FlgC is a protein of the rod in the bacterial flagellar basal body.

Target sequence: MSMIKGFGILSSGMSAQRARLDLVGSNLANANTTRTQEGGPYQRRVAVFEAQGADDEPAGVSLSEVRLDQNPGPMVYDPSHPDADADGMVHMPNVNVVEEMVDMMTAARSFEANTQAFQTLRDMVAQAINIGR

The starting binder was a 122-residue nanobody: QVQLVESGGGSVQAGGSLRLSCAASGSTSNVYKTGWYRQAPGKQRELVAAILFLGYPYYADFVKGRFTISRDNAKNTVYLQMNSLKPEDTAVYYCKADAPRRDNSYGSYVYWGQGTQVTVSS

Co-folded model of the target and the binder:
Amino acid sequence: MSMIKGFGILSSGMSAQRARLDLVGSNLANANTTRTQEGGPYQRRVAVFEAQGADDEPAGVSLSEVRLDQNPGPMVYDPSHPDADADGMVHMPNVNVVEEMVDMMTAARSFEANTQAFQTLRDMVAQAINIGR
Amino acid sequence: QVQLVESGGGSVQAGGSLRLSCAASGSTSNVYKTGWYRQAPGKQRELVAAILFLGYPYYADFVKGRFTISRDNAKNTVYLQMNSLKPEDTAVYYCKADAPRRDNSYGSYVYWGQGTQVTVSS
């Protein structure tokens, strides 16, 4: 794998983790949003990534789409809630707060690791240029 | 268990700035999100911005870079700096804190402040 290709893979990994952070952030921010402008509860956003290039010659990772998680969230009995239905049930977002917090920690740690790897690779390239002189 | 006190609201001319403060007290160690919501007359309450787990900020799309959320951990206070204010920003602004539910992984325990009025005149 060339050093230039290695930079491309690391750069796409940093962008992928940033997109994951943004979506997890949106999910956590809206974990209790029982009514959106479209109506109904907030639906969890899921990032779908695709590997670039061939299986034996990776070229990076890109965001292919953002999907709405179709699994229903729980219903909570709270008849005084402004979004309660006729039966007194509130339809909650399908956001598992604990799982999203874990996902945020994982994405943040991966972003930091990719940043360090990128700096290390950049330094290795600089050393190779100097040696080649 | 968590008490929130907002301050910094008031009246300002369009294009002006205000800084809202939300001071938290009580059992704040489990709070994963502290945010600002607003409610204009006749409208539903809407999320404006939040400081999330790990200090990660979230902004609603309509903010468009005009507002900045920040946190001072020493004062246990979250700030909303509002710049380039428009008449449509006129609303009561509420601070909200969320803590994880131990008995249910969905949703949160929710704590609200009393609200502070922001009025932007043309």
């Amino acid at each position: 794998m060339s050093m230039i290709k290695g930079f491309g893979i690391l750069s796409s990994g940093m962008s992928a983790q940033r997109a994951r952070l943004d979506l997890v952030g949106s999910n956590l921010a809206n974990a209790n949003t029982t009514r959106t402008q479209e109506g109904g509860p907030y639906q969890r956003r899921v990032a779908v990534f695709e590997a670039q290039g061939a299986d034996d010659e990776p070229a990076g990772v890109s965001l292919s789409e953002v999907r709405l998680d179709q699994n229903p969230g729980p219903m909570v009995y709270d008849p005084s809630h402004p979004d309660a239905d006729a039966d007194g049930m509130v339809h909650m977002p399908n956001v598992n707060v604990v799982e999203e917090m874990v996902d945020m920690m994982t994405a943040a740690r991966s972003f930091e690791a990719n940043t360090q790897a990128f700096q290390t690779l950049r330094d290795m390239v600089a050393q190779a240029i100097n040696i080649g002189r | 268990q968590v008490q929130l006190v907002e301050s910094g609201g008031g009246s300002v001319q369009a294009g002006g700035s205000l800084r809202l403060s939300c001071a938290a007290s009580g059992s704040t160690s489990n709070v994963y999100k502290t945010g600002w919501y607003r409610q204009a007359p006749g409208k539903q309450r809407e999320l404006v911005a939040a400081i999330l787990f790990l200090g990660y900020p979230y902004y609603a799309d309509f903010v468009k870079g005009r507002f900045t959320i920040s946190r001072d951990n020493a004062k246990n206070t979250v700030y909303l700096q509002m710049n380039s204010l428009k008449p449509e920003d006129t609303a009561v602004y509420y601070c909200k804190a969320d803590a994880p539910r131990r008995d249910n992984s969905y949703g949160s325990y929710v704590y609200w402040g009393q609200g502070t009025q922001v009025t932007v005149s043309s």

The site comprised two helical stretches of FlgC, around Leu21–Asn30 and Val97–Ala108, with adjoining loops and the strand residue Val76. Residues are numbered sequentially along each chain, not by an antibody convention, and every substitution is in the binder. All structures and binding outcomes here were computed, and none was measured in an assay.

## Step 1: Positions 32 and 53

With Tyr32Trp + Phe53Pro, the predicted interaction suffered greatly. In the starting design, Tyr32 in CDR1 lay against target Leu28, Val97 and Met101, and Phe53 in CDR2 against target Met101, Met104 and Met105. The variant had no reliable pose, so neither substitution could be singled out.

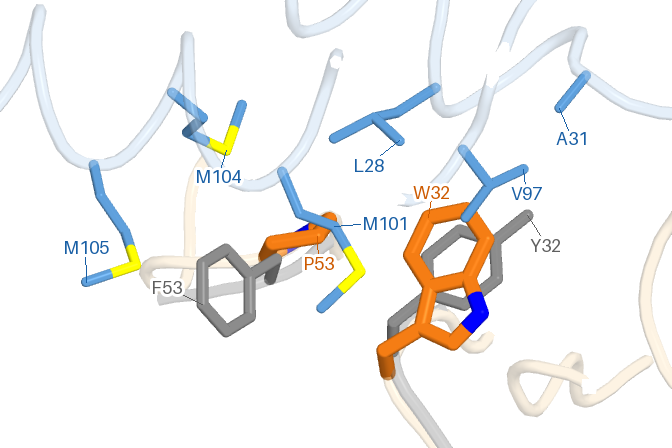
Tyr32Trp + Phe53Pro overlaid on the earlier pose near target Leu28 and Met101, with old side chains gray, new ones orange and target residues blue. Only one of the repeated predictions is pictured each time, with dashes for its possible hydrogen bonds; the text follows the consensus of the predictions, so the two can differ.

## Step 2: Positions 58 and 98

Tyr58Leu + Asp98Glu brought a steep decline in predicted binding. Tyr58 in CDR2 had covered target Ser26 and Ala29, while Asp98 in CDR3 hydrogen-bonded to target Asn32. Losing the ring or lengthening the acid may have spoiled the fit, but no dependable complex emerged.

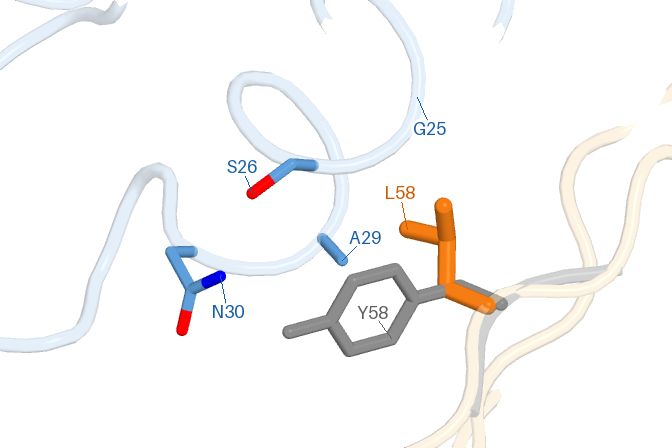
Tyr58Leu overlaid on the earlier pose beside target Ser26 and Ala29.

## Step 3: Positions 32, 52, 53 and 100

Tyr32Asp + Leu52Phe + Phe53Ser + Pro100Glu greatly reduced modelled engagement, leaving the pose uncertain. Leu52 in CDR2 had rested on target Gly25, Leu28 and Ala29, and Pro100 in CDR3 had grazed target Val97 and Met101. Three of the new side chains were polar or charged, probably a poor match for this nonpolar surface.

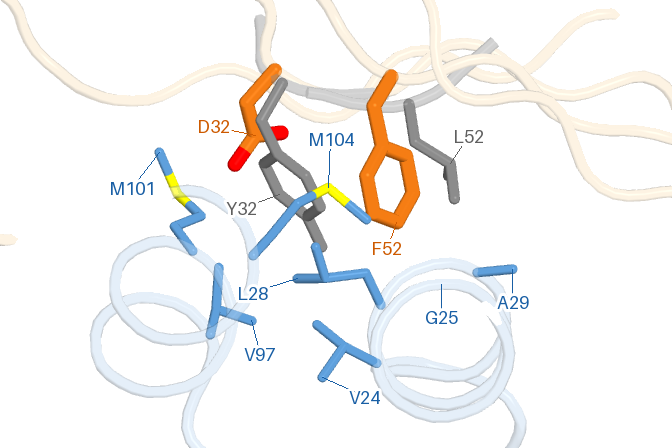
Tyr32Asp + Leu52Phe overlaid on the earlier pose near target Leu28, Ala29 and Val97.

## Step 4: Positions 53 and 110

Carrying Phe53Tyr + Val110Thr, the nanobody was predicted to be a much weaker binder. Each substitution introduced a hydroxyl, one among the target's methionines and one where Val110 in CDR3 had brushed target Asn32. Burying a hydroxyl can be costly, though no trustworthy pose was available to test that explanation.

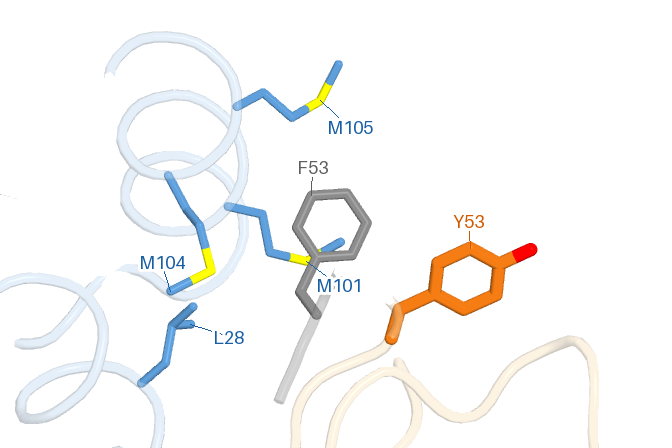
Phe53Tyr overlaid on the earlier pose among target Met101, Met104 and Met105.

## Step 5: Positions 107 and 108

Adding Gly107Asp + Ser108Gly was expected to make binding far weaker. Both CDR3 residues had skimmed target Asn32 and Val97, with Gly107 also near target Ala31, Met92 and Val95. The variant could not be placed reliably; a charge beside nonpolar groups or altered loop flexibility may have been responsible.

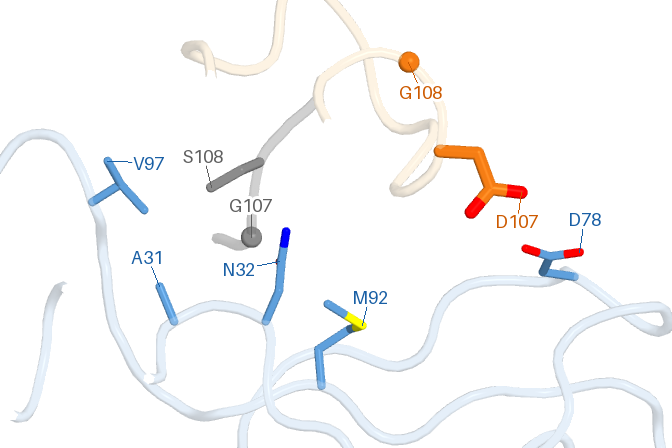
Gly107Asp + Ser108Gly overlaid on the earlier pose near target Asn32, Asp78 and Met92.

## Step 6: Positions 32, 102 and 107

For Tyr32Trp + Arg102Lys + Gly107Leu, the computed result was a large loss. Arg102 in CDR3 had made no lasting contact, and the other two substitutions added bulk facing the target. No credible pose showed what that bulk did. The starting sequence remained the working design.

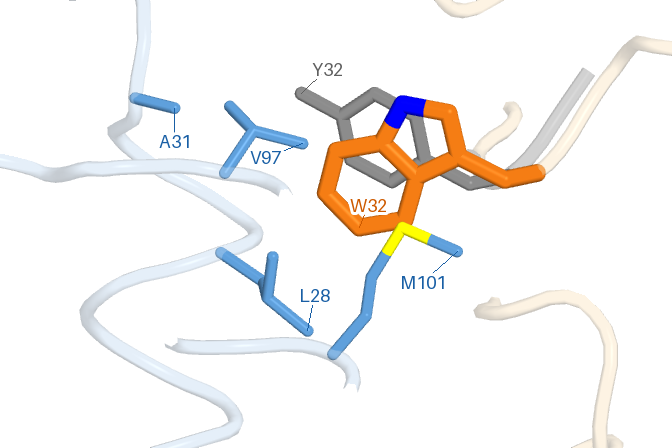
Tyr32Trp overlaid on the earlier pose near target Leu28, Val97 and Met101.

## Step 7: Positions 32, 52, 100 and 105

With Tyr32Trp + Leu52Phe + Pro100Leu + Ser105Pro, the predicted interaction benefited. Trp32 kept the tyrosine's partners and added target Ala31, while Phe52 extended to target Met104. Leu100 turned a glancing contact into packing against target Val97 and Val98. Pro105 in CDR3 retained the serine's contact with target Asn96 and its backbone hydrogen bond to target Val97, and also reached Val98.

Some packing around target Gly25 and Ala29 was lost or rearranged, but broader nonpolar coverage plausibly outweighed this. All four substitutions entered the working design, their individual contributions unresolved.

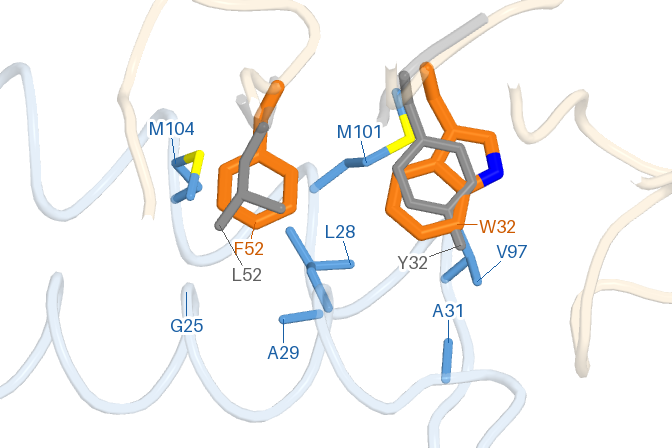
Tyr32Trp + Leu52Phe beside target Leu28, Ala31 and Met104.

## Step 8: Positions 102 and 107

Arg102Lys + Gly107Leu produced an improvement in predicted binding, and both were carried forward. Lys102, like the arginine, had no persistent partner. Leu107 settled against target Val76 and Met92, a hydrophobic patch that glycine had no side chain to cover. This was the likelier source of the gain, which came despite binder Ser108 losing a backbone hydrogen bond to target Asn32. The same pair had fared badly in step 6, suggesting that it depended on the changes at binder positions 52, 100 or 105.

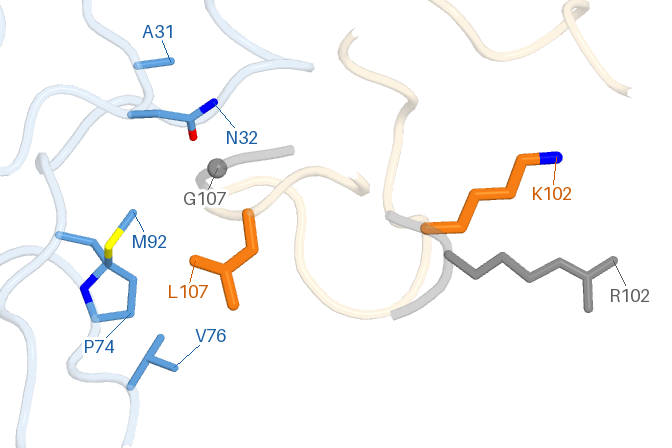
Gly107Leu + Arg102Lys, shown with target Val76 and Met92.

## Step 9: Positions 31, 52 and 53

Val31Ile + Phe52Leu + Phe53Pro improved modelled engagement and became part of the working design. Position 31 in CDR1 made no stable contact with either side chain. Restoring Leu52 gave up target Met104, while Pro53 exchanged target Met105 for Leu28 and kept Met101 and Met104. A compact, rigid proline may have seated CDR2 better, although its effect was not isolated. Trp32 and Pro53 had fared poorly together in step 1, so context again seemed to matter.

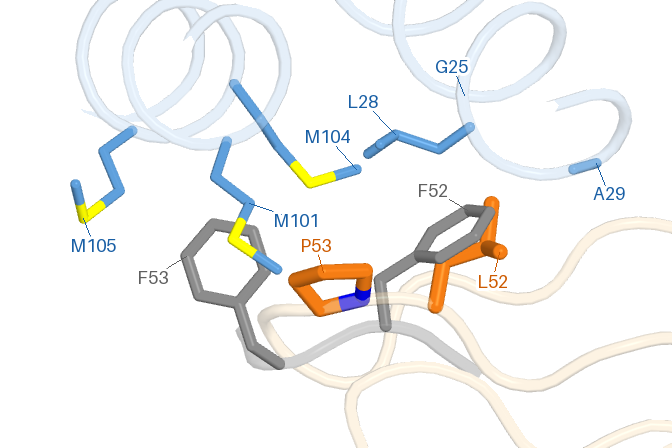
Phe52Leu + Phe53Pro beside target Leu28, Met101 and Met104.

## Step 10: Positions 53 and 110

Carrying Pro53Phe + Val110Leu, the nanobody was predicted to bind more weakly than the working design. Phe53 regained target Met105, Leu110 packed against target Asn32, and binder Tyr58 formed a hydrogen bond to target Asn30. Binder Leu52, however, lost target Ala29. The added contacts evidently did not ensure a better fit.

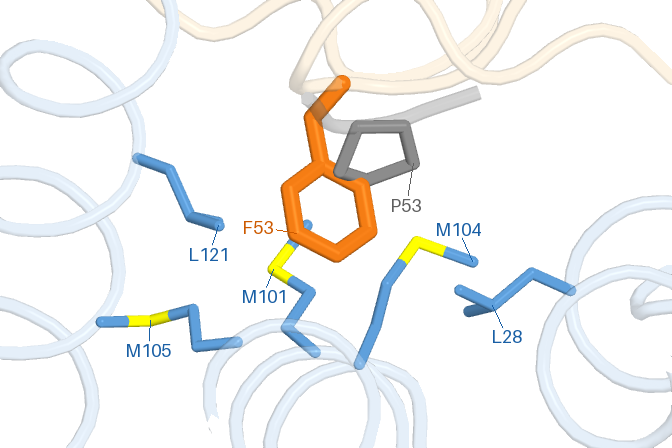
Pro53Phe near target Leu28, Met104 and Met105, with the old binder overlaid on the new pose.

## Step 11: Positions 53, 100 and 108

Adding Pro53His + Leu100Arg + Ser108Ile was expected to weaken binding sharply, and no convincing pose remained. Histidine and arginine brought polarity where Pro53 and Leu100 had met nonpolar side chains, a likely penalty. Isoleucine also added bulk where Ser108 had only grazed target Val97.

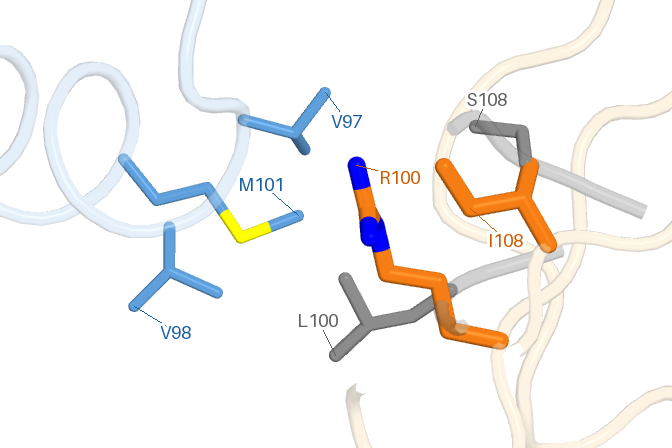
Leu100Arg + Ser108Ile overlaid on the earlier pose near target Val97 and Val98.

## Step 12: Positions 32, 53 and 107

For Trp32Tyr + Pro53Leu + Leu107Gly, the computed result was a large loss. Tyr32 lacked the tryptophan's contacts with target Ala31 and Met101, and Gly107 gave up the packing on target Val76 and Met92. Leu53 left the proline's partners for target Leu121 and Met124, while binder Lys96 lost its hydrogen bond to target Asn32. Contacts gained elsewhere apparently could not compensate.

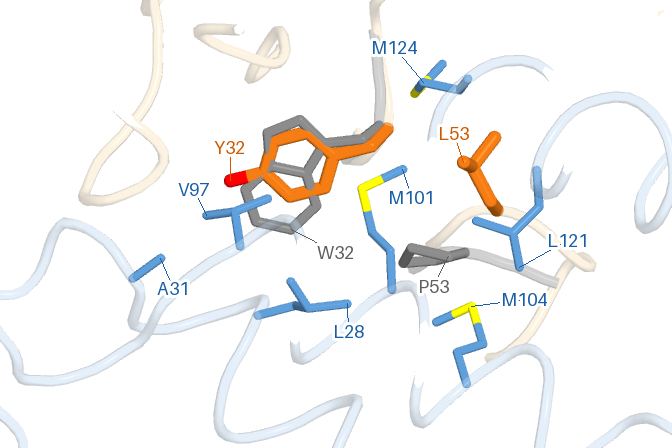
Trp32Tyr + Pro53Leu near target Leu28, Leu121 and Met124, with the old binder overlaid on the new pose.

## Step 13: Positions 56, 107 and 110

With Tyr56Ser + Leu107Phe + Val110Ala, the predicted interaction suffered. Tyr56 in CDR2 had lain against target Leu21 and Met104 and hydrogen-bonded to target Asp22; serine kept none of this, probably being too short. Ala110 lost the valine's light touch on target Asn32, and binder Lys96 again lost its hydrogen bond. Phe107 kept the leucine's partners and added target Pro74, so the ring itself may have been tolerated.

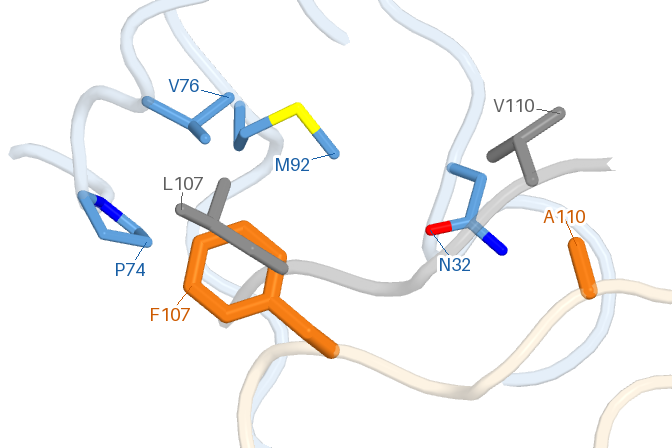
Leu107Phe + Val110Ala near target Asn32, Pro74, Val76 and Met92.

## Step 14: Positions 56 and 100

Tyr56Gly + Leu100Phe brought a steep decline in predicted binding. Phe100 held target Val97 and Val98 and spread to Met101, Met124 and Ala128, but Gly56 retained none of the tyrosine's contacts. Binder Pro53 also lost target Leu28, and binder Lys96 its bond to target Asn32. Together with step 13, this suggested that Tyr56 was an anchor.

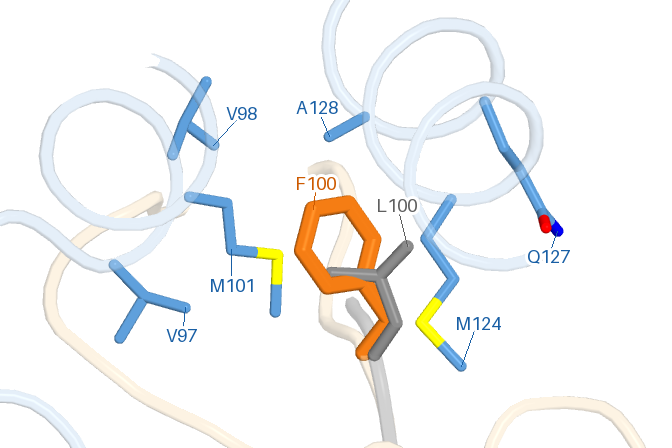
Leu100Phe near target Val97, Val98 and Met124, with the old binder overlaid on the new pose.

## Step 15: Positions 53 and 109

Pro53Phe + Tyr109Asp reduced modelled engagement. Position 109 in CDR3 had no lasting target contact before or after. Phe53 kept the proline's partners and added target Leu121, but binder Leu52 lost target Ala29, as in step 10. In this background the larger ring may have displaced its neighbor, though an indirect effect of Asp109 could not be excluded.

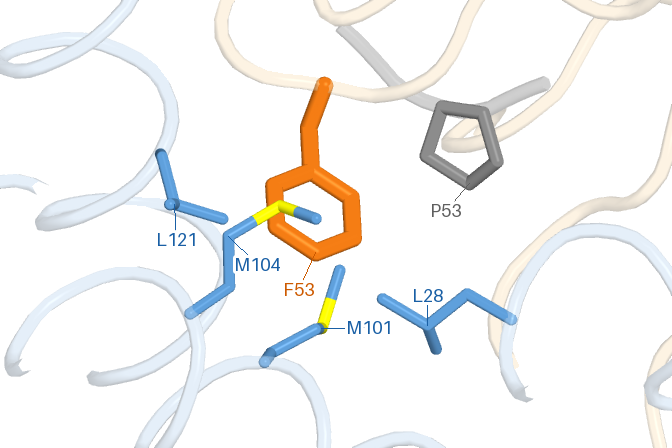
Pro53Phe beside target Leu28, Met101, Met104 and Leu121.

## The resulting design and the target's preferences

The best design was that of step 9: QVQLVESGGGSVQAGGSLRLSCAASGSTSNIWKTGWYRQAPGKQRELVAAILPLGYPYYADFVKGRFTISRDNAKNTVYLQMNSLKPEDTAVYYCKADALRKDNPYLSYVYWGQGTQVTVSS

It carried Val31Ile + Tyr32Trp + Phe53Pro + Pro100Leu + Arg102Lys + Ser105Pro + Gly107Leu. Its interface was modelled with confidence, and its predicted binding was far better than that of the starting design.

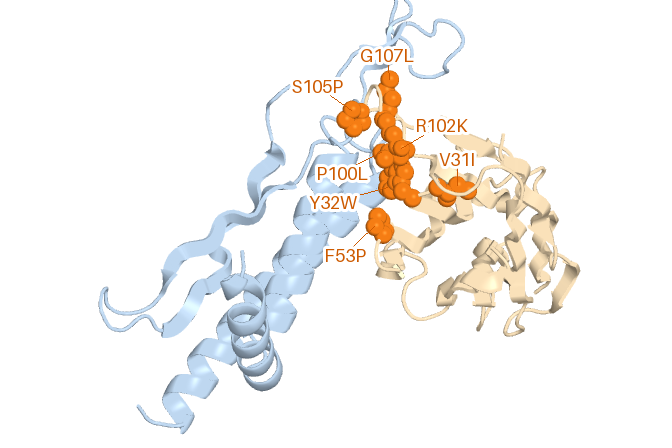
The whole final complex, with the target pale blue, the binder pale orange and side chains that differ from the start as orange spheres.

The predictions favored fitted hydrophobic side chains over the target's nonpolar surface: a large aromatic, Trp32, and compact Leu52 and Pro53 around target Leu28, with Leu54 against target Met104 and Met105. In CDR3 they favored Leu100 and Pro105 at target Val97 and Val98, Tyr106 along target Asn94–Asn96, and Leu107 on target Val76 and Met92. Tyr56 supplied both a ring and a hydrogen bond to target Asp22, while binder Lys33 bonded to the target backbone at Leu28 and Ala29, and binder Lys96 to target Asn32.

The predictions disfavored variants with charged or small polar residues at binder positions 32, 53, 100 or 107, a shortened side chain at 56, or renewed bulk at 53. Because substitutions always came in groups, and some fared differently in different backgrounds, these preferences apply to the combination more securely than to any single residue.